# Reading a nanobody interface with an SH3-like domain protein

Target, a histone acetyltransferase Rv0428c-like SH3 domain-containing protein from Micrococcaceae: MLNIDDLRPGDRVVLRYRLDQPAPTGHGETLTDALGEIVTVTETSVSVQTRREVVTVKRSRITHAKRVPPPPPRRARRPQQQ

Starting binder, a 124-residue nanobody: QVQLQESGGGLVQPGSSLRLSCAASGFDDYYYDMHWVRQAPGKGPEWVSSINWDGSEINYATSVKGRFSISRDNPSKTLYLQMNSLRPEDSAVYYCAANSVYSFYYNRLEFDYRGQGTQVTVSS

Here is the predicted structure of the unmutated complex.
């Protein structure tokens, strides 16, 4: 079980969650990811600022969650070689 | 293009040591969890060890625990596997592999990238 109780505004996360749409196959596969910074946490929802928009997800729909590191500054990413 | 290139394999006697290296190129950053996977002839792949992006989480397969040591150097984007007390059953092609810290994976043999492998042969 993922422990989302420790997630706080300001954390950078990736959340995987169920969409409202019916599954198109037998895989239960209306899942998607939101990557970004948590801006709001309520008792029933988590809102994540992604690159393009704020995505608000019901806690009951979240199947996986983890904290991720912030993107490095471009200068700090110098070890990217070729 | 992202590439992983293993090196350091060879033919050695039982009880010997080898150190494998994996050079990563084409990555935008070092936010990847890294793995060693091996495959012996006629067998399926076997997960050997993993180390997360900052080195704070390290895991080993039971068969190698205490004999192998994984490490990484993020500035040079290089992954290492120190293999001590080698046994004939450690003979395999060893692959390094990388998974984004930003993604979810269903099992330990699912990888975003895998190298070409380096042969390790342990025989008397």
């Amino acid at each position: 079980m993922l422990n989302i109780d420790d997630l706080r505004p300001g954390d950078r996360v990736v959340l995987r969650y169920r969409l409202d749409q019916p599954a198109p196959t037998g895989h239960g596969e209306t899942l998607t990811d939101a990557l970004g910074e948590i801006v709001t946490v309520t008792e029933t929802s988590v809102s994540v600022q992604t690159r393009r928009e704020v995505v608000t997800v019901k806690r009951s729909r979240i199947t996986h969650a983890k904290r991720v590191p912030p993107p490095p500054p471009r200068r700090a990413r110098r070890p990217q070689q070729q | 293009q992202v590439q992983l290139q293993e090196s350091g394999g060879g033919l050695v006697q039982p009880g010997s040591s080898l150190r494998l290296s994996c050079a990563a190129s084409g990555f935008d950053d070092y936010y990847y969890d890294m793995h060693w996977v091996r495959q012996a002839p006629g067998k399926g792949p076997e997960w050997v060890s993993s180390i997360n992006w900052d080195g704070s989480e390290i895991n080993y397969a039971t068969s190698v625990k205490g004999r192998f040591s994984i490490s990484r150097d993020n500035p040079s984007k290089t992954l290492y596997l120190q293999m001590n007390s080698l046994r004939p059953e450690d003979s395999a092609v060893y692959y390094c592999a990388a998974n984004s810290v930003y993604s979810f994976y269903y099992n330990r043999l699912e990888f975003d990238y895998r190298g070409q492998g380096t042969q390790v042969t342990v025989s008397s």

The target site combines strand residues, including Val14 to Arg16, Leu35 and His64 to Arg67, with a proline-rich loop running through Val68 to Pro72. Numbering is sequential along each chain and follows no antibody scheme.

In the binder's third recognition loop, CDR3, Val101 and Ser103 hydrogen-bond through their backbones to target Lys66. Binder Tyr102 rests against target Leu35 and Val68 and hydrogen-bonds to the Pro69 backbone, while binder Phe104 covers target residues 14 to 16 and 64 to 66. Asp29 and Tyr31 in CDR1, Trp53 in CDR2 and Val101 lean on the target's prolines.

All structures and binding effects here are computed, not measured. Each candidate is built from and compared with the current lead, initially the starting binder.

## CDR1 and the center of CDR3

Q: Would you keep the candidate with Asp28Leu and Tyr31His, or drop it?

A: Either way; predicted binding hardly shifts, and the current lead stays. Binder His31 lies against target Pro69 and Pro72 as tyrosine does, suggesting that one flat ring can stand in for another. Leu28 gives up only a glancing contact with target Arg77.

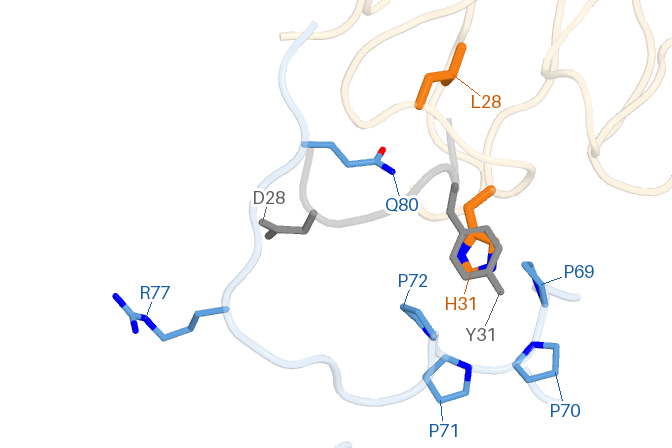
Tyr31His and Asp28Leu, with old side chains gray, new ones orange, and target residues including Pro69 to Pro72 and Arg77 blue. In every panel, a dashed line is a polar contact in that particular model; the discussion ignores those that don't recur across predictions.

Q: With Tyr102Lys, Ser103Arg and Phe104His, is binding tightened or loosened?

A: Loosened, by the look of the prediction, so the mutations are dropped. The candidate cannot be placed reliably, leaving its contacts unknown. Trading two aromatic side chains for more polar ones plausibly weakens packing against target Val14, Leu35 and Val68.

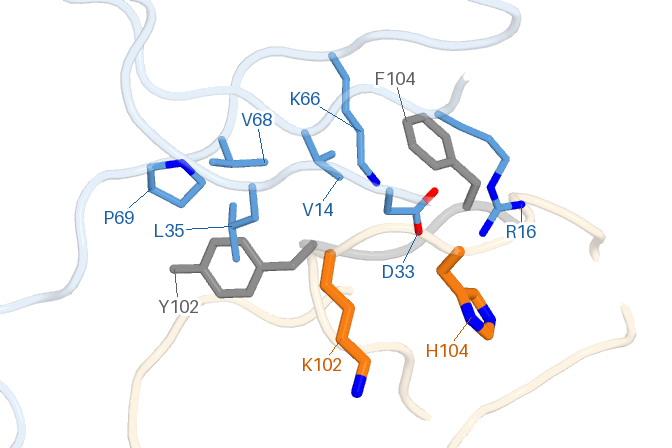
Phe104His and Tyr102Lys, laid onto the earlier design's pose, with target Val14, Arg16, Leu35 and Val68.

Q: Could Tyr31Glu, Ser100His and Glu110Asp cost the binder some of its grip?

A: No, the modelled grip stays about as before, and the current lead is unchanged. Glu31 loses the ring's contacts with target Pro69 and Pro72, position 100 still grazes target Lys66, and position 110 stays unengaged. The pose shifts, perhaps compensating: binder Tyr30 meets target Pro69, binder Asp33 forms a salt bridge with target Lys66, and binder Trp53 hydrogen-bonds to the target's Arg67 backbone.

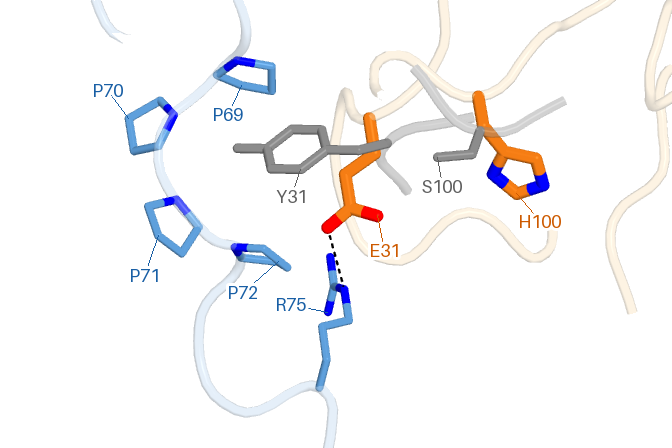
Tyr31Glu and Ser100His with target Pro69 to Pro72 and Arg75.

Q: Could Asp33Tyr and Tyr106Asp boost the binder's affinity?

A: No, they reduce predicted binding and are set aside. In the current lead, binder Asp33 has no stable partner on the target and Tyr106 only skims target Arg16. With no dependable structure for the candidate, these contacts do not explain the loss.

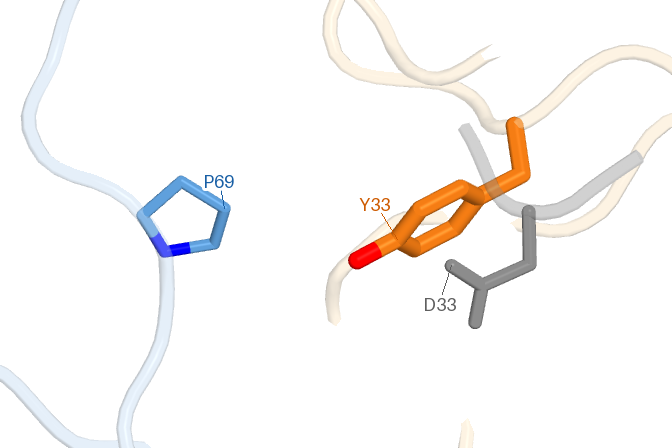
The binder's Asp33Tyr with target Pro69.

Q: Do Asp28Thr, Tyr102His and Ser103Gly affect how the binder binds?

A: They seem to: computed binding weakens, and none is kept. The new geometry is uncertain. Histidine may be too short to both cover target Leu35 and Val68 and reach the Pro69 backbone as tyrosine does, though the other mutations could contribute.

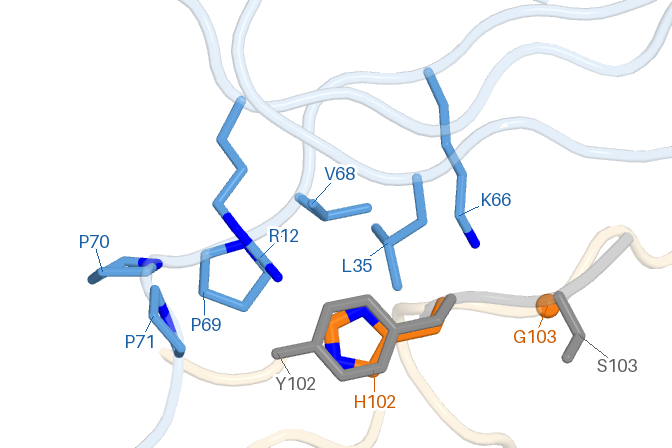
Tyr102His and Ser103Gly with target Leu35, Lys66, Val68 and Pro69.

## CDR3 along the target's strands

Q: Where does Phe27Tyr with Val101Leu and Tyr106Ile belong: stronger binder, weaker binder, or no change?

A: Weaker binder, as predicted here, so it is dropped. Of the replaced residues, only Val101 is firmly engaged, with target Lys66 and Pro69. A longer side chain might fit less well there, but no trustworthy pose is available to check.

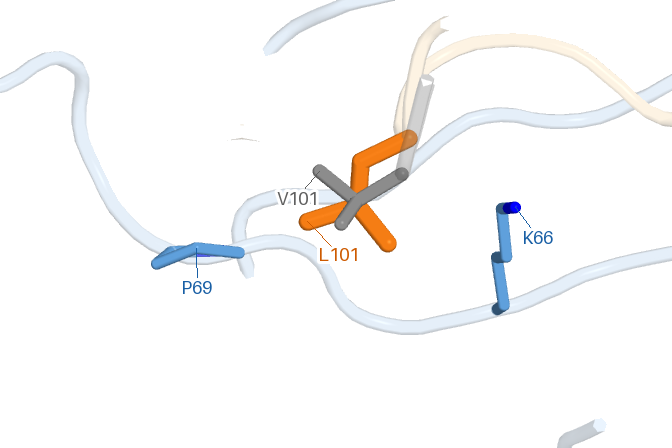
Val101Leu with target Lys66 and Pro69.

Q: Would you keep the candidate with Gly26Asn and Phe104Met, or drop it?

A: Drop it; predicted binding suffers. Binder Gly26 has no lasting target contact, whereas Phe104 spans the strands around target Val14 and His64. The new contacts are unresolved, but flexible methionine is plausibly a poor substitute for that flat, rigid ring.

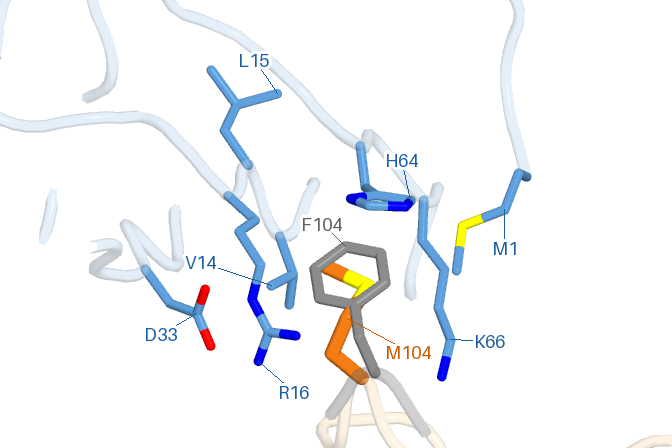
Phe104Met with target Val14, Leu15, Arg16, His64 and Lys66.

Q: With Val101Leu and Tyr106Trp, is binding tightened or loosened?

A: Loosened, in the prediction, and the current lead stands. Both mutations add bulk, at positions that face target Pro69 and Arg16 respectively. No clear placement emerges, although a second loss involving Leu101 casts suspicion on that residue.

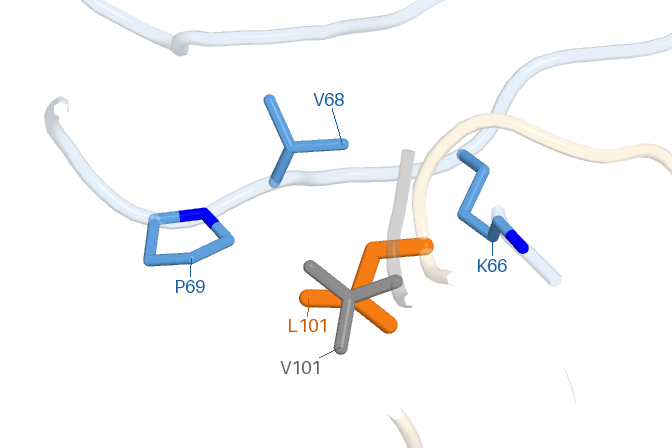
Val101Leu with target Lys66, Val68 and Pro69.

Q: Could Tyr30Leu, Ser103Arg and Tyr106Asp cost the binder some of its grip?

A: No, the modelled grip tightens, and this candidate becomes the current lead. Binder Asp106 forms a salt bridge with target Arg16, which tyrosine only brushes. Arg103 keeps the backbone bond to target Lys66, though it brings its own positive charge near Arg16. Binder Phe104 gains backbone hydrogen bonds to target Arg16 and Asp33, while position 30 remains unengaged. Any of the three mutations could contribute to the gain.

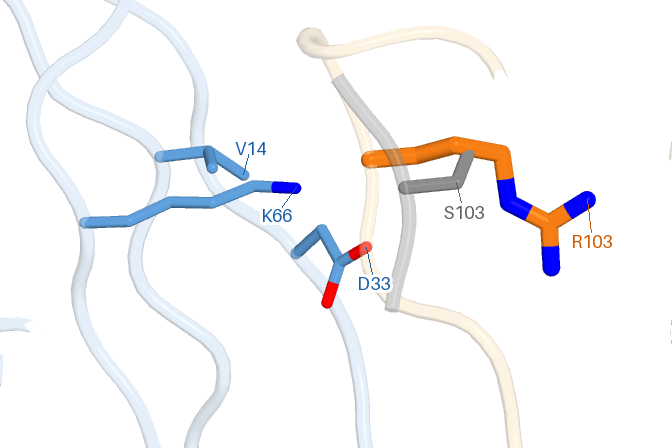
Ser103Arg with target Val14, Asp33 and Lys66.

Q: Could Tyr31Phe, Tyr102Leu and Phe104Trp boost the binder's affinity?

A: No, they are expected to reduce it and are discarded. Leu102 still meets target Leu35 and Val68, but loses tyrosine's Pro69 packing and its hydrogen bonds to the Pro69 and Pro70 backbone. Phe31 loses target Pro72. Trp104 keeps much of the strand patch and adds a bond to the target's Val14 backbone, but releases Met1 and Leu15. Poorer contact with the proline loop is one possible cause.

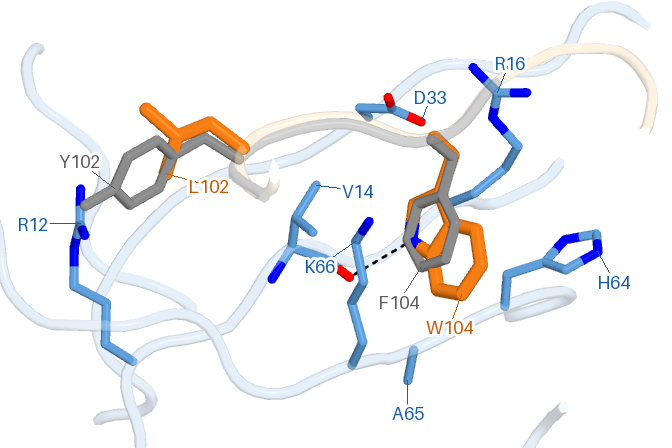
Phe104Trp and Tyr102Leu with target Val14, Arg16, Asp33 and His64 to Lys66.

Q: Do Ile58Lys, Ser100Asn and Arg103Asn affect how the binder binds?

A: They seem to: predicted binding weakens, so the current lead remains. Positions 58 and 100 still make little or no contact. Asn103 retains the bond to target Lys66 and removes the like charge near Arg16. The cost may be indirect, since binder Tyr102 slips off target Pro69, and Phe104 loses target Leu15 and its backbone bond to Arg16.

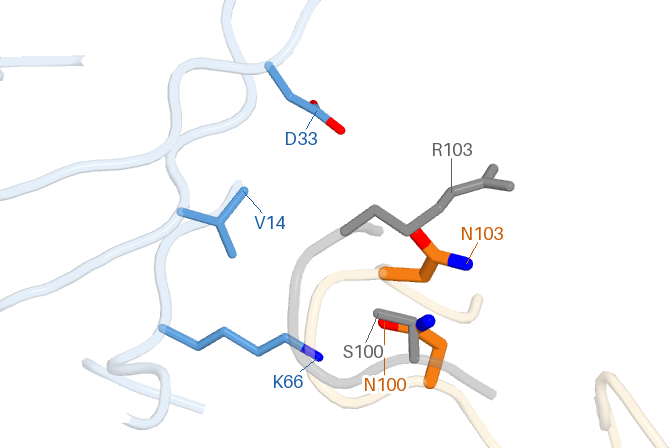
Arg103Asn and Ser100Asn with target Val14, Asp33 and Lys66.

Q: Where does Tyr31Glu with Arg103Ser and Asp106Tyr belong: stronger binder, weaker binder, or no change?

A: No appreciable change is predicted, and the current lead stays. Tyr106 replaces the salt bridge with a hydrogen bond to target Arg16 and contact with His64. Ser103 keeps the bond to target Lys66, Glu31 largely leaves the prolines, and binder Tyr102 and Phe104 lose some contacts. New links may offset this: binder Leu30, Asp33 and Trp53 engage target Pro69, Lys66 and Arg67 respectively.

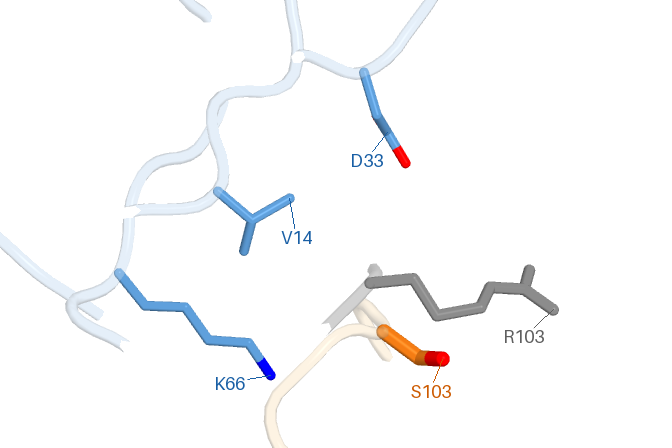
Arg103Ser with target Val14, Asp33 and Lys66.

## Around the target's Lys66 and proline loop

Q: Would you keep the candidate with Val101Tyr and Tyr102Leu, or drop it?

A: Drop it; computed binding suffers. Tyr101 adds packing against target Lys66 and Val68, but Leu102 holds only Val68, losing target Leu35, Pro69 and the hydrogen bonds to the proline backbone. A tyrosine at 101 apparently cannot replace the one at 102.

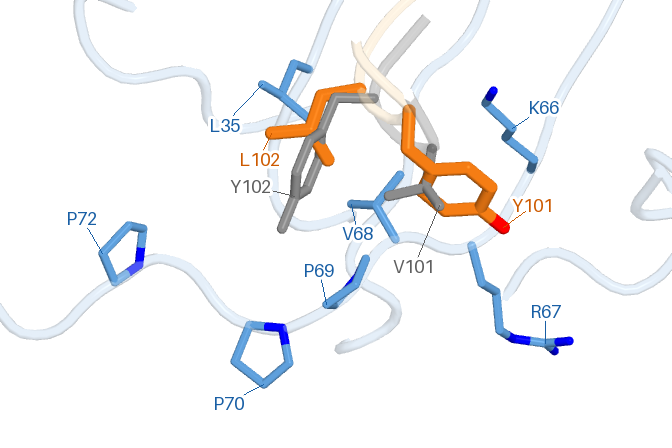
Tyr102Leu and Val101Tyr with target Leu35 and Lys66 to Pro70.

Q: With Asp28Trp, Asp29Met and Asp106Trp, is binding tightened or loosened?

A: Seemingly neither, by prediction, so none is carried forward. In a shifted pose, Trp28 settles against target Pro72, Met29 loses aspartate's faint contact there, and Trp106 gives up the salt bridge to target Arg16. Binder Tyr102 and Phe104 shed some packing, while Tyr31 and Trp53 gain hydrogen bonds to the target backbone at Pro70 and Arg67. These changes may cancel out.

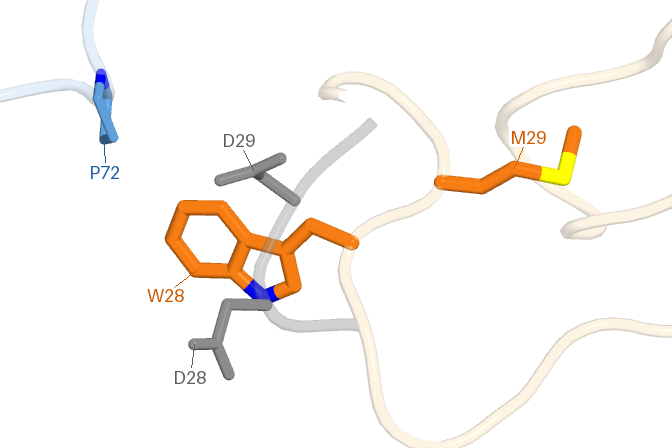
Asp28Trp and Asp29Met with target Pro72, the old binder laid onto the new pose.

Q: Could Val101Trp and Tyr102Val cost the binder some of its grip?

A: Yes, the predicted grip loosens greatly, and the pair is rejected. No reliable pose results. Tryptophan may crowd target Lys66 and Pro69, while valine lacks the ring and hydroxyl that let Tyr102 engage both target Leu35 and the proline backbone.

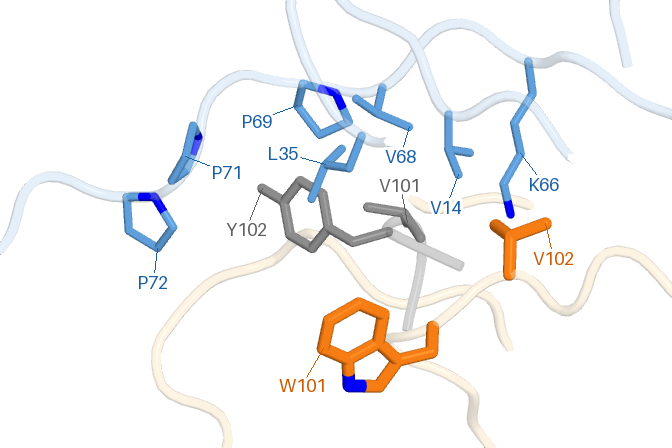
Tyr102Val and Val101Trp, laid onto the earlier design's pose, with target Leu35, Lys66, Val68 and Pro69.

Q: Could Tyr31Val and Val101Leu boost the binder's affinity?

A: No, modelled binding falls, and neither is kept. Val31 reaches target Pro72 but no longer Pro69. Leu101 preserves valine's contacts, yet neighboring Tyr102 also loses its packing against Pro69. Thinner coverage of that proline may contribute, although neither mutation is tested alone.

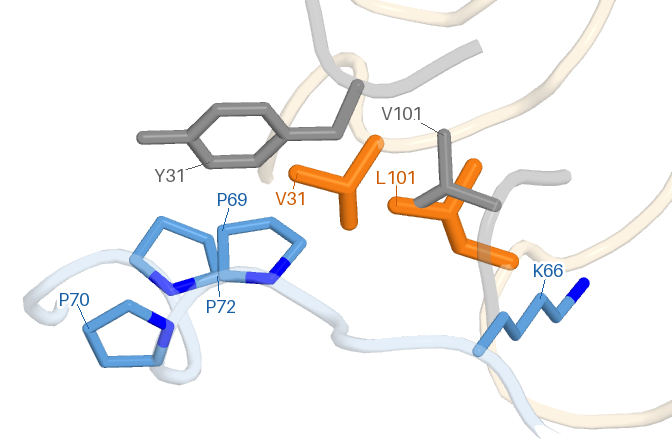
Val101Leu and Tyr31Val with target Lys66, Pro69, Pro70 and Pro72.

Q: Do Asp28Arg and Tyr105Glu affect how the binder binds?

A: They seem to: predicted binding weakens sharply, and both are dropped. In the current lead, Asp28 has no persistent target contact and Tyr105 only grazes target Arg16. The candidate's placement is uncertain, and the contacts leave so large a loss unexplained.

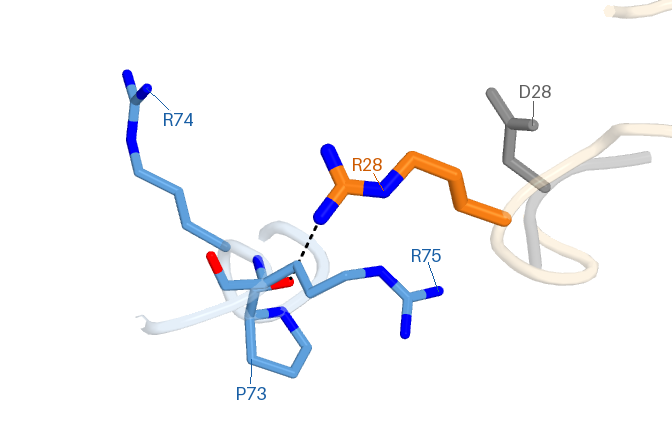
Asp28Arg with target Pro73, Arg74 and Arg75.

Q: Where does Asp29Phe with Arg103Gly belong: stronger binder, weaker binder, or no change?

A: A much stronger binder in the prediction, and it becomes the current lead. Phe29 makes no stable contact, where aspartate brushes target Pro72. Gly103 keeps the backbone bond to target Lys66 while removing the positive charge near Arg16. Binder Asp33 gains a salt bridge to target Lys66, and Tyr31 and Trp53 bond to the target backbone at Pro70 and Arg67. In exchange, Tyr102 loses its packing against target Pro69, and Phe104 its backbone bonds to target Arg16 and Asp33. Less bulk and repulsion may let the loops resettle, but the two mutations' effects cannot be separated.

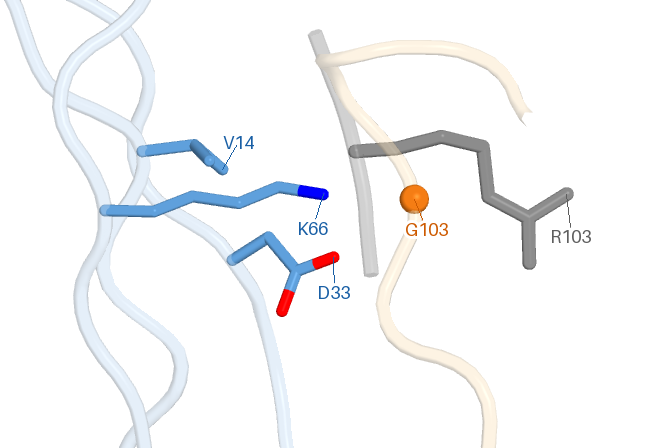
Arg103Gly with target Val14, Asp33 and Lys66.

## The whole interface

The best candidate overall differs from the start by Asp29Phe, Tyr30Leu, Ser103Gly and Tyr106Asp. It is predicted to bind far better, with moderate confidence in the modelled interface.

Its sequence: QVQLQESGGGLVQPGSSLRLSCAASGFDFLYYDMHWVRQAPGKGPEWVSSINWDGSEINYATSVKGRFSISRDNPSKTLYLQMNSLRPEDSAVYYCAANSVYGFYDNRLEFDYRGQGTQVTVSS

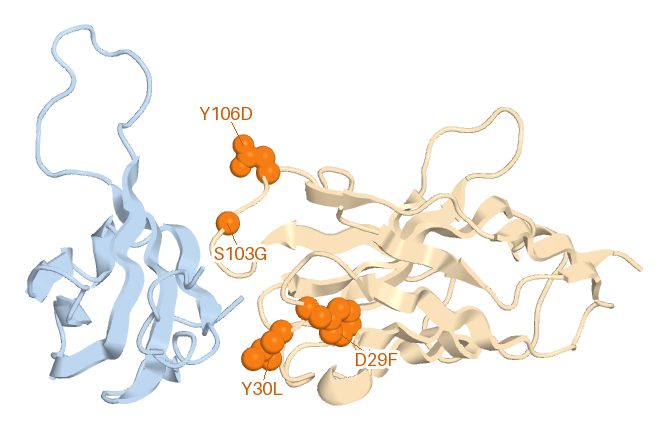
The final complex, with the target pale blue, the binder pale orange and side chains that differ from the start as orange spheres.

The predictions favor a CDR3 core of compact Val101 against target Pro69, aromatic Tyr102 against target Leu35 and Val68, and Phe104 across the strands. Binder positions 101 and 103 hold target Lys66 through their backbones, so 103 needs no side chain for that job; the best candidate has glycine there.

Around this core, the favored arrangement puts binder Leu30, Tyr31 and Trp53 against the prolines, and pairs acidic binder Asp33 and Asp54 with target Lys66 and Arg67. Binder Ser56 and Glu57 add hydrogen bonds to target Arg67 and the Met1 backbone. Positions 31 and 106 appear more tolerant than the core, and a salt bridge to target Arg16 seems optional.

The predictions disfavor enlarging Val101, replacing Tyr102 or Phe104, and combining Asp28Arg with Tyr105Glu. Because every candidate carries several mutations, each preference for a single position remains an inference.